Interviewer: We start from an 84-residue helical minibinder against the arsenical resistance operon repressor from Streptococcus.

The target sequence is: MLDISSDLVVFKALADSNRLRILDYLKKGKSCACDLSDNLGIPQTALSYHMRILCQAKLVKSEQVGKWKHYQLNDNANEQLQSKIDKYFHSVNKLSSYQCKGV

The starting design is: MNDDEKLIVALFSGMAKLLELALKAEKNGKGDDDDKKELEKELEEIGEDSEKNLKEAAKKSKDPKLAKSAIEFFKSFFKALKSG

Modelled complex:
């Protein structure tokens, strides 16, 4: 059964170059808003907008550390995305990666 | 920017457009058969246009395996939406 509304939120979040750049940067670890803004060249108001979208999609989580927001990849973001993709693309070979060790 | 980044953006943009229309069709398709047929026609047109845009982005990709996978995934996604 397809959950279109939940999938739409996630797929819209990924359909933007700046949001892909943010996700790539966060692979390095938790970052504050000013570091992200400075390193990616995204004004902080636009960064707030993008972060709201990424958080709504549960790809990023935010944390208040003192007076500053910090962002990091959600721990299960990859698993969530793979699960949503698998609904539309059934490949037995994805689950057969365990067999790649066969000599 | 990056050609492979453009490929991924094109993939998810096309998928989002199709899902948005499918959600509209679900909400609007409770009555008139003509309205339902019009929405299905629009879904087909957007899907074909999105596939064309994805194939154009794939021609510029430096990773042919990624490009082929993106196109195959989009086709499966589109087929799944038309079926159900």
């Amino acid at each position: 059964m397809l959950d279109i509304s939940s999938d739409l939120v996630v797929f819209k979040a990924l359909a933007d170059s700046n949001r892909l750049r943010i996700l790539d940067y966060l692979k390095k670890g938790k970052s504050c808003a000013c570091d992200l803004s400075d390193n990616l060249g995204i004004p902080q108001t636009a960064l707030s907008y993008h972060m709201r979208i990424l958080c709504q999609a549960k790809l990023v989580k935010s944390e208040q550390v003192g007076k500053w927001k910090h962002y990091q990849l959600n721990d299960n973001a990859n698993e969530q995305l793979q699960s949503k993709i698998d609904k539309y693309f059934h490949s037995v070979n994805k689950l057969s990666s365990y067999q790649c060790k066969g000599v | 920017m990056n050609d492979d980044e453009k490929l991924i953006v094109a993939l998810f943009s096309g998928m989002a457009k199709l899902l948005e229309l499918a959600l509209k069709a679900e909400k609007n398709g409770k009555g008139d058969d003509d309205d339902k047929k019009e929405l299905e026609k629009e879904l087909e047109e957007i899907g074909e246009d999105s596939e064309k845009n994805l194939k154009e982005a794939a021609k510029k990709s430096k990773d042919p395996k990624l490009a082929k996978s993106a196109i195959e995934f989009f086709k499966s996604f589109f087929k799944a939406l038309k079926s159900g």

How does it sit on the target?

Designer: It has no placement we can trust, so no contacts can be assigned to it. All structures and outcomes here come from computation, not from experimental measurement.

Interviewer: What does p.Glu72Gln, in the binder's third helix, do?

Designer: Predicted binding is essentially unchanged. Removing the charge leaves the placement uncertain, and the starting design remains the current lead.

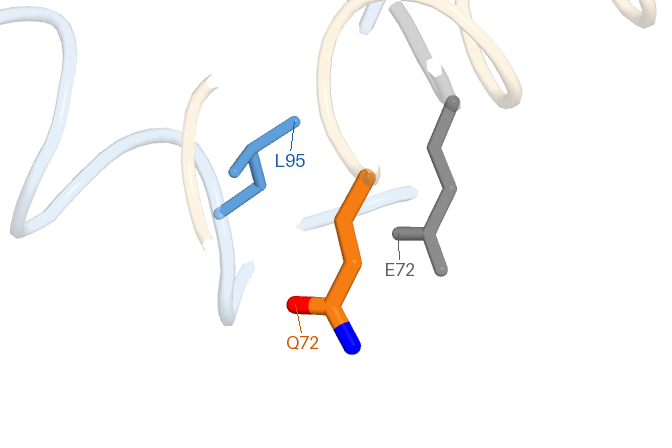
The p.Glu72Gln substitution near target Leu95, with the old side chain gray, the new one orange and target residues blue. The close-ups each come from a single predicted structure, whose polar contacts are dashed; the discussion ignores those that don't recur across predictions.

Interviewer: And p.Met15Phe, in the first helix?

Designer: It comes out behind in the prediction. A rigid ring replaces a flexible chain, but without a dependable pose I can't say why that hurts.

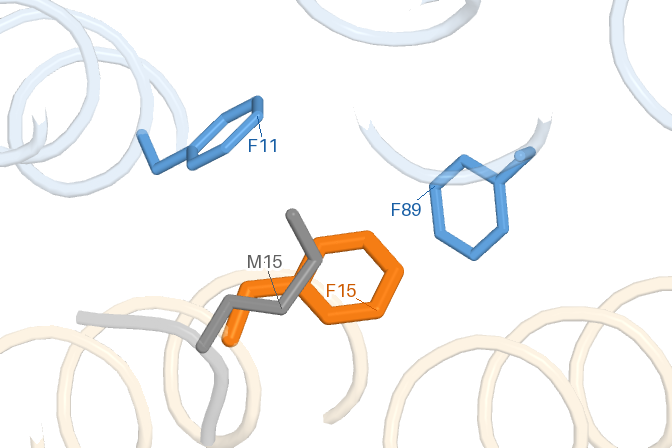
The p.Met15Phe substitution with target Phe11 and Phe89.

Interviewer: Suppose that helix takes p.Glu5Tyr, p.Leu19Ile, p.Glu20Trp and p.Leu23Lys together.

Designer: Predicted binding is weaker. Two acids become aromatic and a leucine becomes charged, yet the binder stays unsettled, and no single substitution can be blamed.

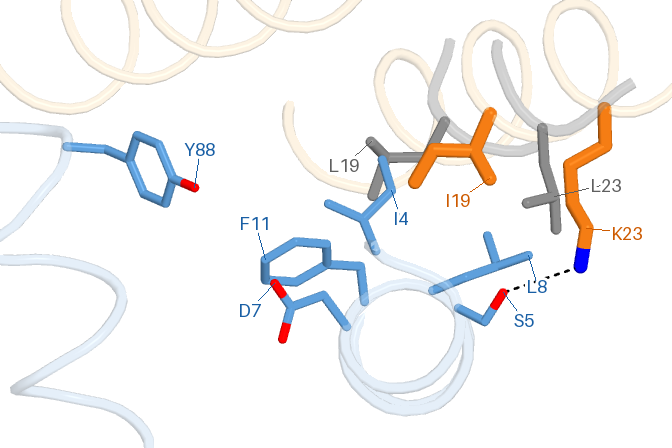
The p.Leu19Ile and p.Leu23Lys substitutions with target Ile4, Leu8 and Phe11.

Interviewer: What about p.Val9Ile, p.Ser13Asp, p.Ala16Thr and p.Leu19Ile, also in the first helix?

Designer: That set is predicted to diminish binding, and the position remains unclear. Threonine and aspartate suit helices poorly, which may contribute.

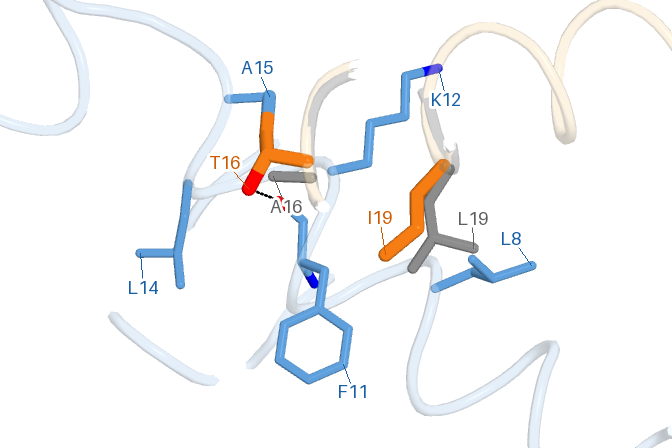
The p.Leu19Ile and p.Ala16Thr substitutions with target Leu8, Phe11 and Lys12, the old binder overlaid on the new pose.

Interviewer: How does the pair p.Glu5Gln and p.Val9Ser fare?

Designer: It falls behind in the prediction. The helix gives up a charge and a small hydrophobic group, but there are no reliable contacts to show which matters.

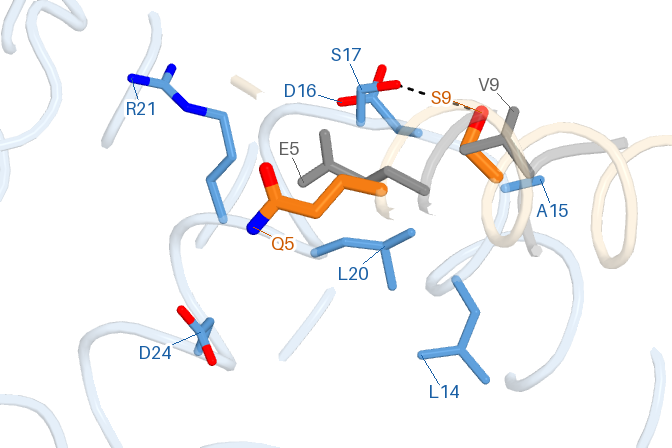
The p.Val9Ser and p.Glu5Gln substitutions with target Ala15, Asp16, Ser17 and Arg21.

Interviewer: Take p.Leu19Gln in the first helix with p.Phe77Tyr in the third.

Designer: Predicted binding is weaker, with docking still in doubt. Both add polar groups, which could be costly to bury. We keep the starting design.

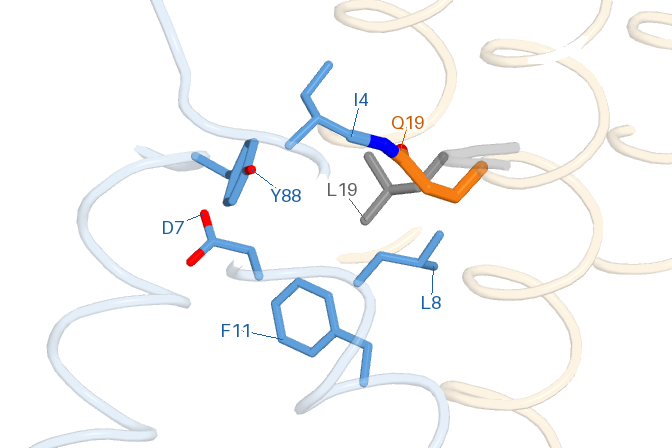
The p.Leu19Gln substitution with target Ile4, Asp7, Leu8, Phe11 and Tyr88.

Interviewer: What happens with p.Phe73Leu, in the third helix?

Designer: This variant comes out ahead in the prediction and becomes the current lead. The binder now has a credible pose, with its Leu73 against target Phe89. I infer that leucine keeps the hydrophobic character while fitting more easily than the ring.

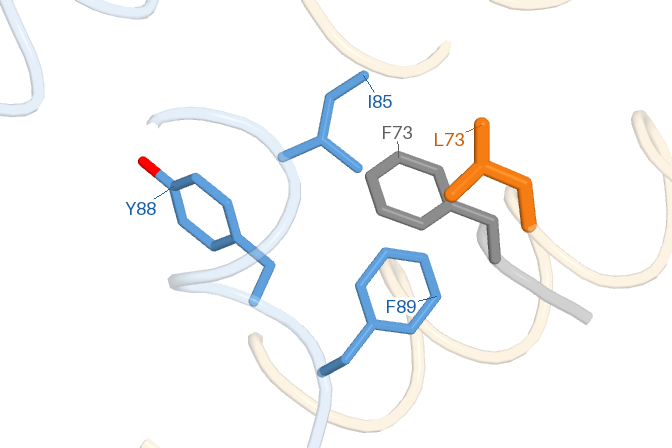
The p.Phe73Leu substitution with target Ile85, Tyr88 and Phe89.

Interviewer: In that pose, binder Leu23 rests on target Ile4. What does p.Leu23Val do?

Designer: It is predicted to diminish binding, and the pose becomes unreliable. Valine is shorter and less comfortable in a helix, so it may fail to cover Ile4. Leucine stays.

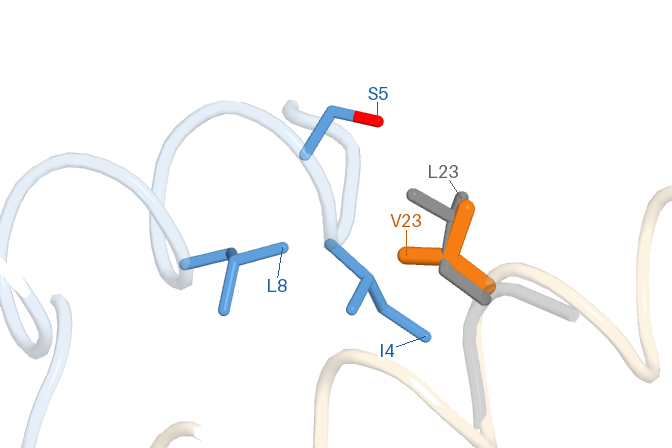
The p.Leu23Val substitution with target Ile4, Ser5 and Leu8.

Interviewer: Consider p.Glu72Ser, p.Ser76Ala and p.Gly84Gln. Of those binder residues, only Ser76 keeps a contact, with target Phe89.

Designer: The variant comes out level in the prediction and isn't adopted. Its Ala76 meets the same ring, while the other two positions stay unengaged, so the interface hardly changes.

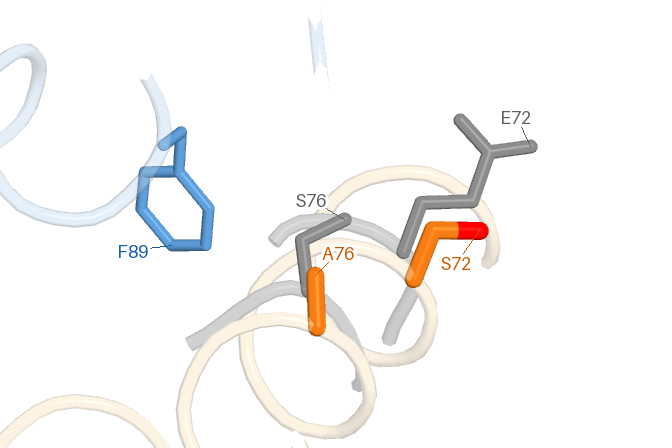
The p.Ser76Ala and p.Glu72Ser substitutions with target Phe89.

Interviewer: Now p.Asp4Glu, p.Glu5Arg, p.Glu26Gln and p.Glu72Ser. Binder Glu5 lies against target Arg21, binder Glu26 grazes target Ile4, and the other two have no lasting partner.

Designer: Predicted binding is stronger, making this the current lead. Binder Arg5 stretches along target Ser17, Leu20 and Arg21, and binder Gln26 meets target Met1. Positions 4 and 72 remain free. The added packing may outweigh having two positive arginines close together, though no substitution is isolated.

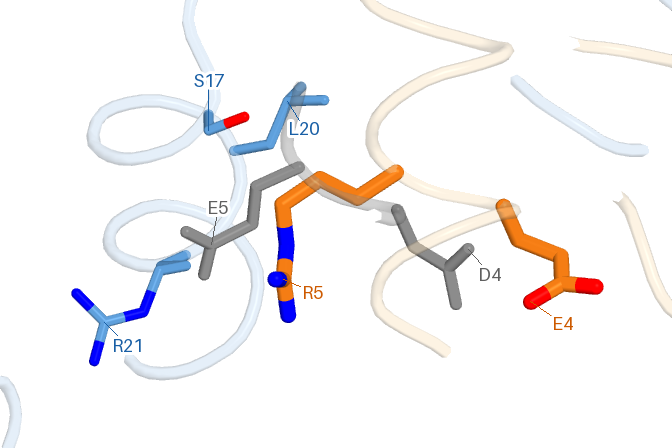
The p.Glu5Arg and p.Asp4Glu substitutions with target Ser17, Leu20 and Arg21.

Interviewer: What do the old residues touch in a variant with p.Phe12Gly, p.Leu19Ile, p.Ala70Tyr and p.Phe77Met?

Designer: On the target, Phe11, Leu14, Ala15 and Ile85 meet binder Phe12, while Ile4, Asp7, Leu8, Phe11 and Tyr88 surround binder Leu19. Binder Phe77 touches target Phe11 and Tyr88, and binder Ala70 has no regular partner. The variant comes out far behind in the prediction and loses its defined placement. Glycine probably leaves a cavity and loosens the helix, but the others may share the blame.

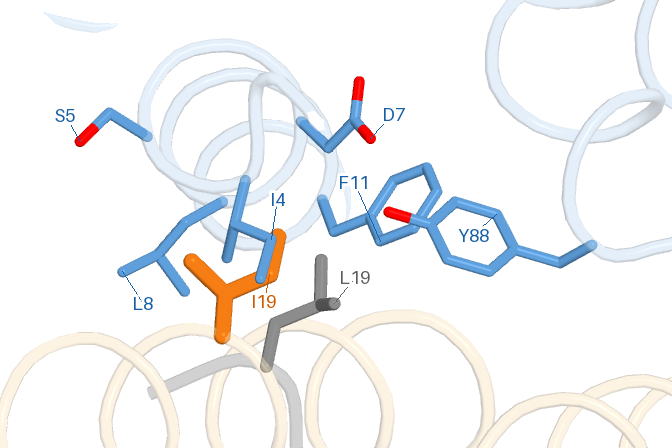
The p.Leu19Ile substitution with target Ile4, Leu8, Phe11 and Tyr88, the variant overlaid on the earlier pose.

Interviewer: Binder Ile8 contacts target Leu20, and the terminal Gly84 holds nothing steadily. What about p.Ile8Thr with p.Gly84Gln?

Designer: The pair is predicted to boost binding and is carried forward. Binder Thr8 keeps Leu20 and hydrogen-bonds to target Tyr98, while binder Gln84 brushes target Leu2. Threonine offers both a methyl and a hydroxyl, which plausibly suits this partly polar spot, although the credit can't be divided.

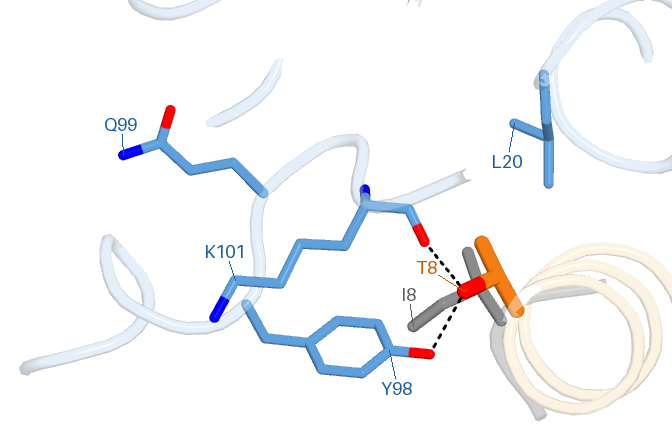
The p.Ile8Thr substitution with target Leu20, Tyr98, Gln99 and Lys101.

Interviewer: Binder Ser13 only skims target Ala15. Does p.Ser13Thr matter?

Designer: Predicted binding is about the same. Threonine makes the same glancing contact, so its extra methyl seems to find little to do. The current lead stands.

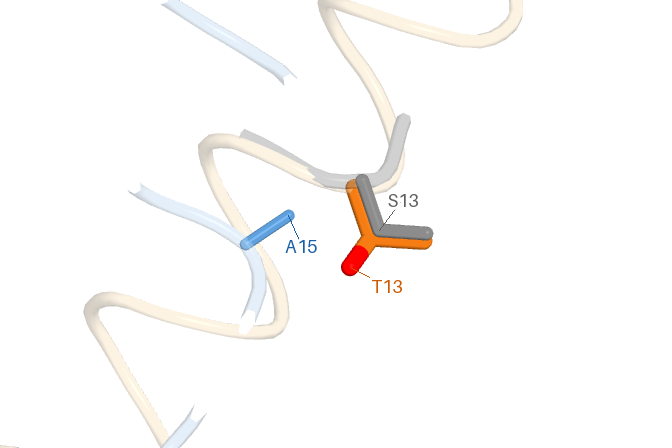
The p.Ser13Thr substitution with target Ala15.

Interviewer: Where do p.Asn2Tyr, p.Arg5Gln, p.Thr8Glu and p.Ala70Trp fall?

Designer: Binder Asn2 touches target Val103, and binder Arg5 covers target Ser17, Leu20 and Arg21. Binder Thr8 touches target Leu20, and both it and binder Ala70 now meet target Tyr98. Predicted binding is far weaker, with no trustworthy pose left. Tryptophan and a charged glutamate might crowd the area around Tyr98, but the causes can't be separated.

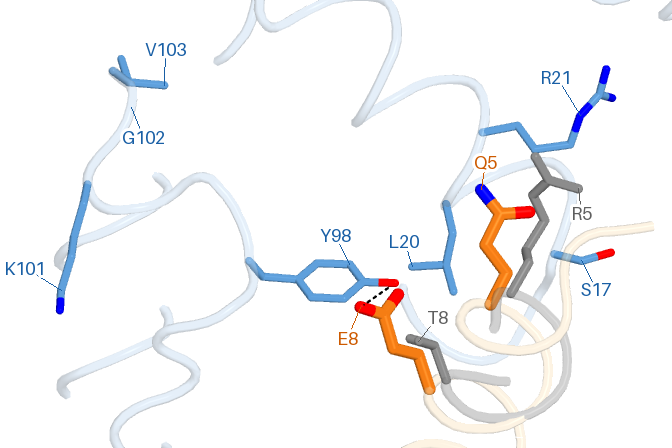
The p.Arg5Gln and p.Thr8Glu substitutions with target Ser17, Leu20, Arg21 and Tyr98.

Interviewer: How about p.Met1Ser, p.Ser13Thr and p.Ser76Ala? The binder's Met1 is unengaged, its Ser13 skims target Ala15, and its Ser76 adjoins target Phe89.

Designer: Together they come out ahead in the prediction and form the current lead. The contacts are unchanged and don't explain it. Alanine may favor the helix and suit the nonpolar ring, but both it and Thr13 have appeared in neutral variants, so neither can claim the gain.

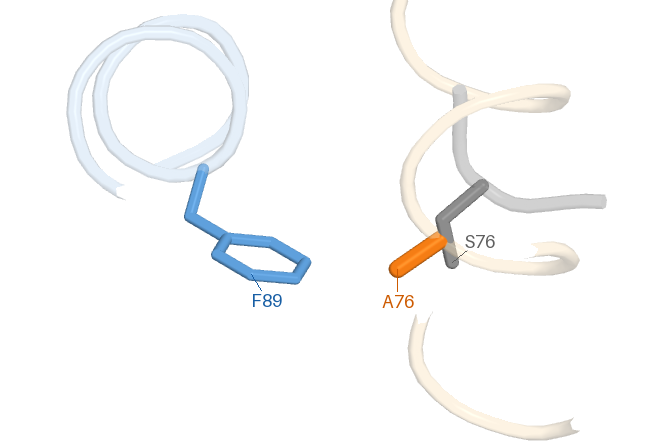
The p.Ser76Ala substitution with target Phe89.

Interviewer: Take p.Met15Phe, p.Leu23Asn, p.Ala76Asn and p.Gln84Thr. The old residues touch target Phe11, Ile4, Phe89 and, faintly, Leu2, respectively.

Designer: The set is predicted to diminish binding greatly. Binder Phe15 reaches target Phe11 and Phe89, both asparagines keep their predecessors' partners, and binder Thr84 loses touch. Binder Phe77 shifts from target Phe11 to Phe89, and binder Glu20 no longer lies against target Lys12. Polar amides on hydrophobic surfaces are a likely cost, and phenylalanine at 15 was already unfavorable alone.

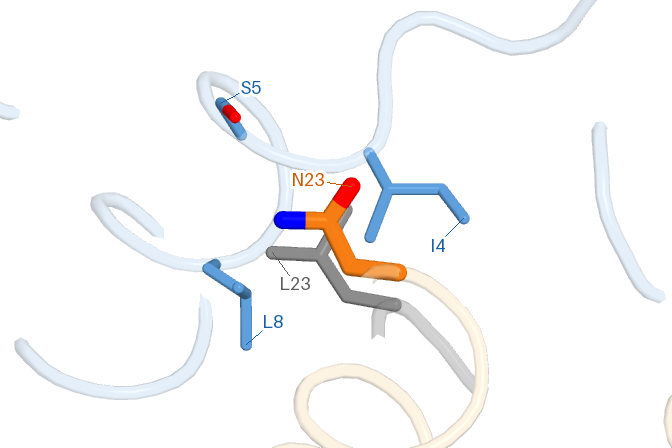
The p.Leu23Asn substitution with target Ile4, Ser5 and Leu8.

Interviewer: Binder Met15 sits on target Phe11, and binder Leu73 on target Ile85 and Phe89. What follows from p.Met15Leu with p.Leu73Phe?

Designer: Predicted binding is weaker, so neither is kept. Binder Leu15 retains Phe11, and binder Phe73 adds target Leu95 to the old partners, but binder Phe12 loses target Leu81. The ring may nudge the helices out of place. That agrees with the earlier preference for leucine at 73, though Leu15 could contribute.

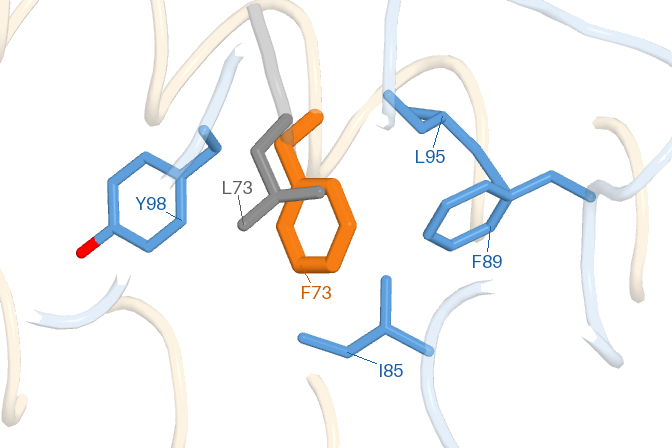
The p.Leu73Phe substitution with target Ile85, Phe89, Leu95 and Tyr98.

Interviewer: Binder Phe77 contacts target Phe11 and Tyr88. What does p.Phe77Val do?

Designer: It is predicted to boost binding and becomes the current lead. Valine keeps only Tyr88. Elsewhere, binder Ala16 loses target Phe11, and binder Leu19 and Leu81 lose target Tyr88. Those losses don't explain a gain, but perhaps a compact side chain relieves crowding among the aromatic rings.

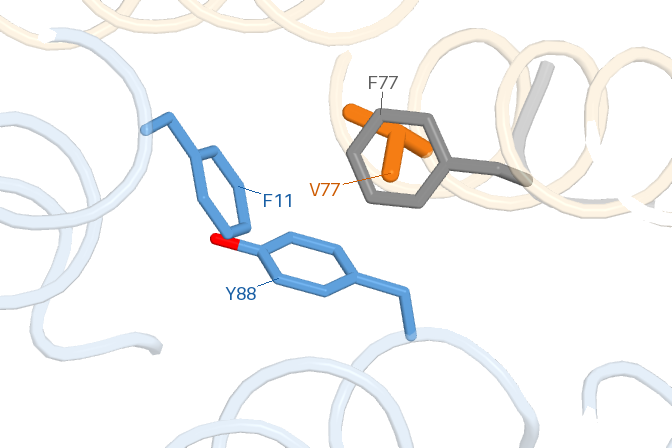
The p.Phe77Val substitution with target Phe11 and Tyr88.

Interviewer: And what do p.Val9Ile, p.Thr13Phe, p.Glu20Phe and p.Val77Tyr replace?

Designer: Binder Val9 nestles against target Ala15, Asp16 and Ser17, and binder Thr13 grazes Ala15. Binder Glu20 touches target Leu8 and forms a salt bridge with target Lys12, while binder Val77 meets target Tyr88. The variant comes out far behind in the prediction, and its placement becomes uncertain. Added bulk and the loss of the charge pair are both plausible causes.

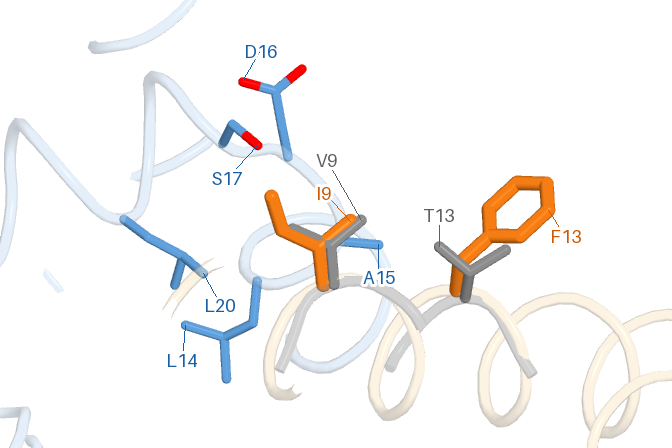
The p.Val9Ile and p.Thr13Phe substitutions with target Ala15, Asp16 and Ser17, the variant overlaid on the earlier pose.

Interviewer: Which design is best overall?

Designer: The one completed by p.Phe77Val. It also carries p.Met1Ser, p.Asp4Glu, p.Glu5Arg, p.Ile8Thr, p.Ser13Thr, p.Glu26Gln, p.Glu72Ser, p.Phe73Leu, p.Ser76Ala and p.Gly84Gln. Its predicted binding is far stronger than the starting design's, and its interface is modelled with confidence.

The final sequence is: SNDERKLTVALFTGMAKLLELALKAQKNGKGDDDDKKELEKELEEIGEDSEKNLKEAAKKSKDPKLAKSAISLFKAVFKALKSQ

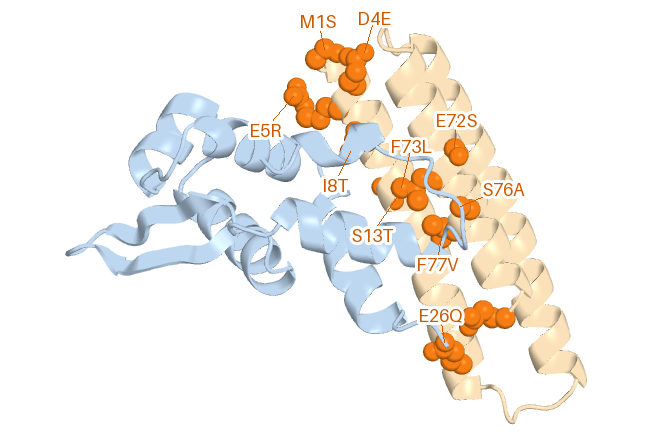
The whole final complex, with the target pale blue, the binder pale orange and side chains that differ from the start as orange spheres.

Interviewer: So what does this target want from a binder?

Designer: The predictions favor a largely hydrophobic face built from two helices. In the first, binder Phe12, Met15 and Leu19 gather around target Phe11, and binder Leu19 and Leu23 cover target Ile4. In the third, they favor modest nonpolar side chains: Leu73 against target Ile85 and Phe89, Ala76 against Phe89, and Val77 against target Tyr88. Binder Leu11 and Leu66 rest on target Tyr98.

Around that core, the favored design pairs an acid at position 20 with target Lys12 and fits a small valine at 9 against target Ala15 to Ser17. Binder Arg5 and Thr8 lie on target Leu20, and binder Gln26 on target Met1. These rest on grouped substitutions, and the Thr8 hydrogen bond isn't seen in the final model.

The clearest things to avoid are phenylalanine at binder positions 15, 73 and 77, and valine at 23. More tentatively, the predictions disfavor replacing binder Phe12 or Leu19, or putting polar amides against the target's hydrophobic patches. They reward fit over bulk, even when a larger side chain touches more.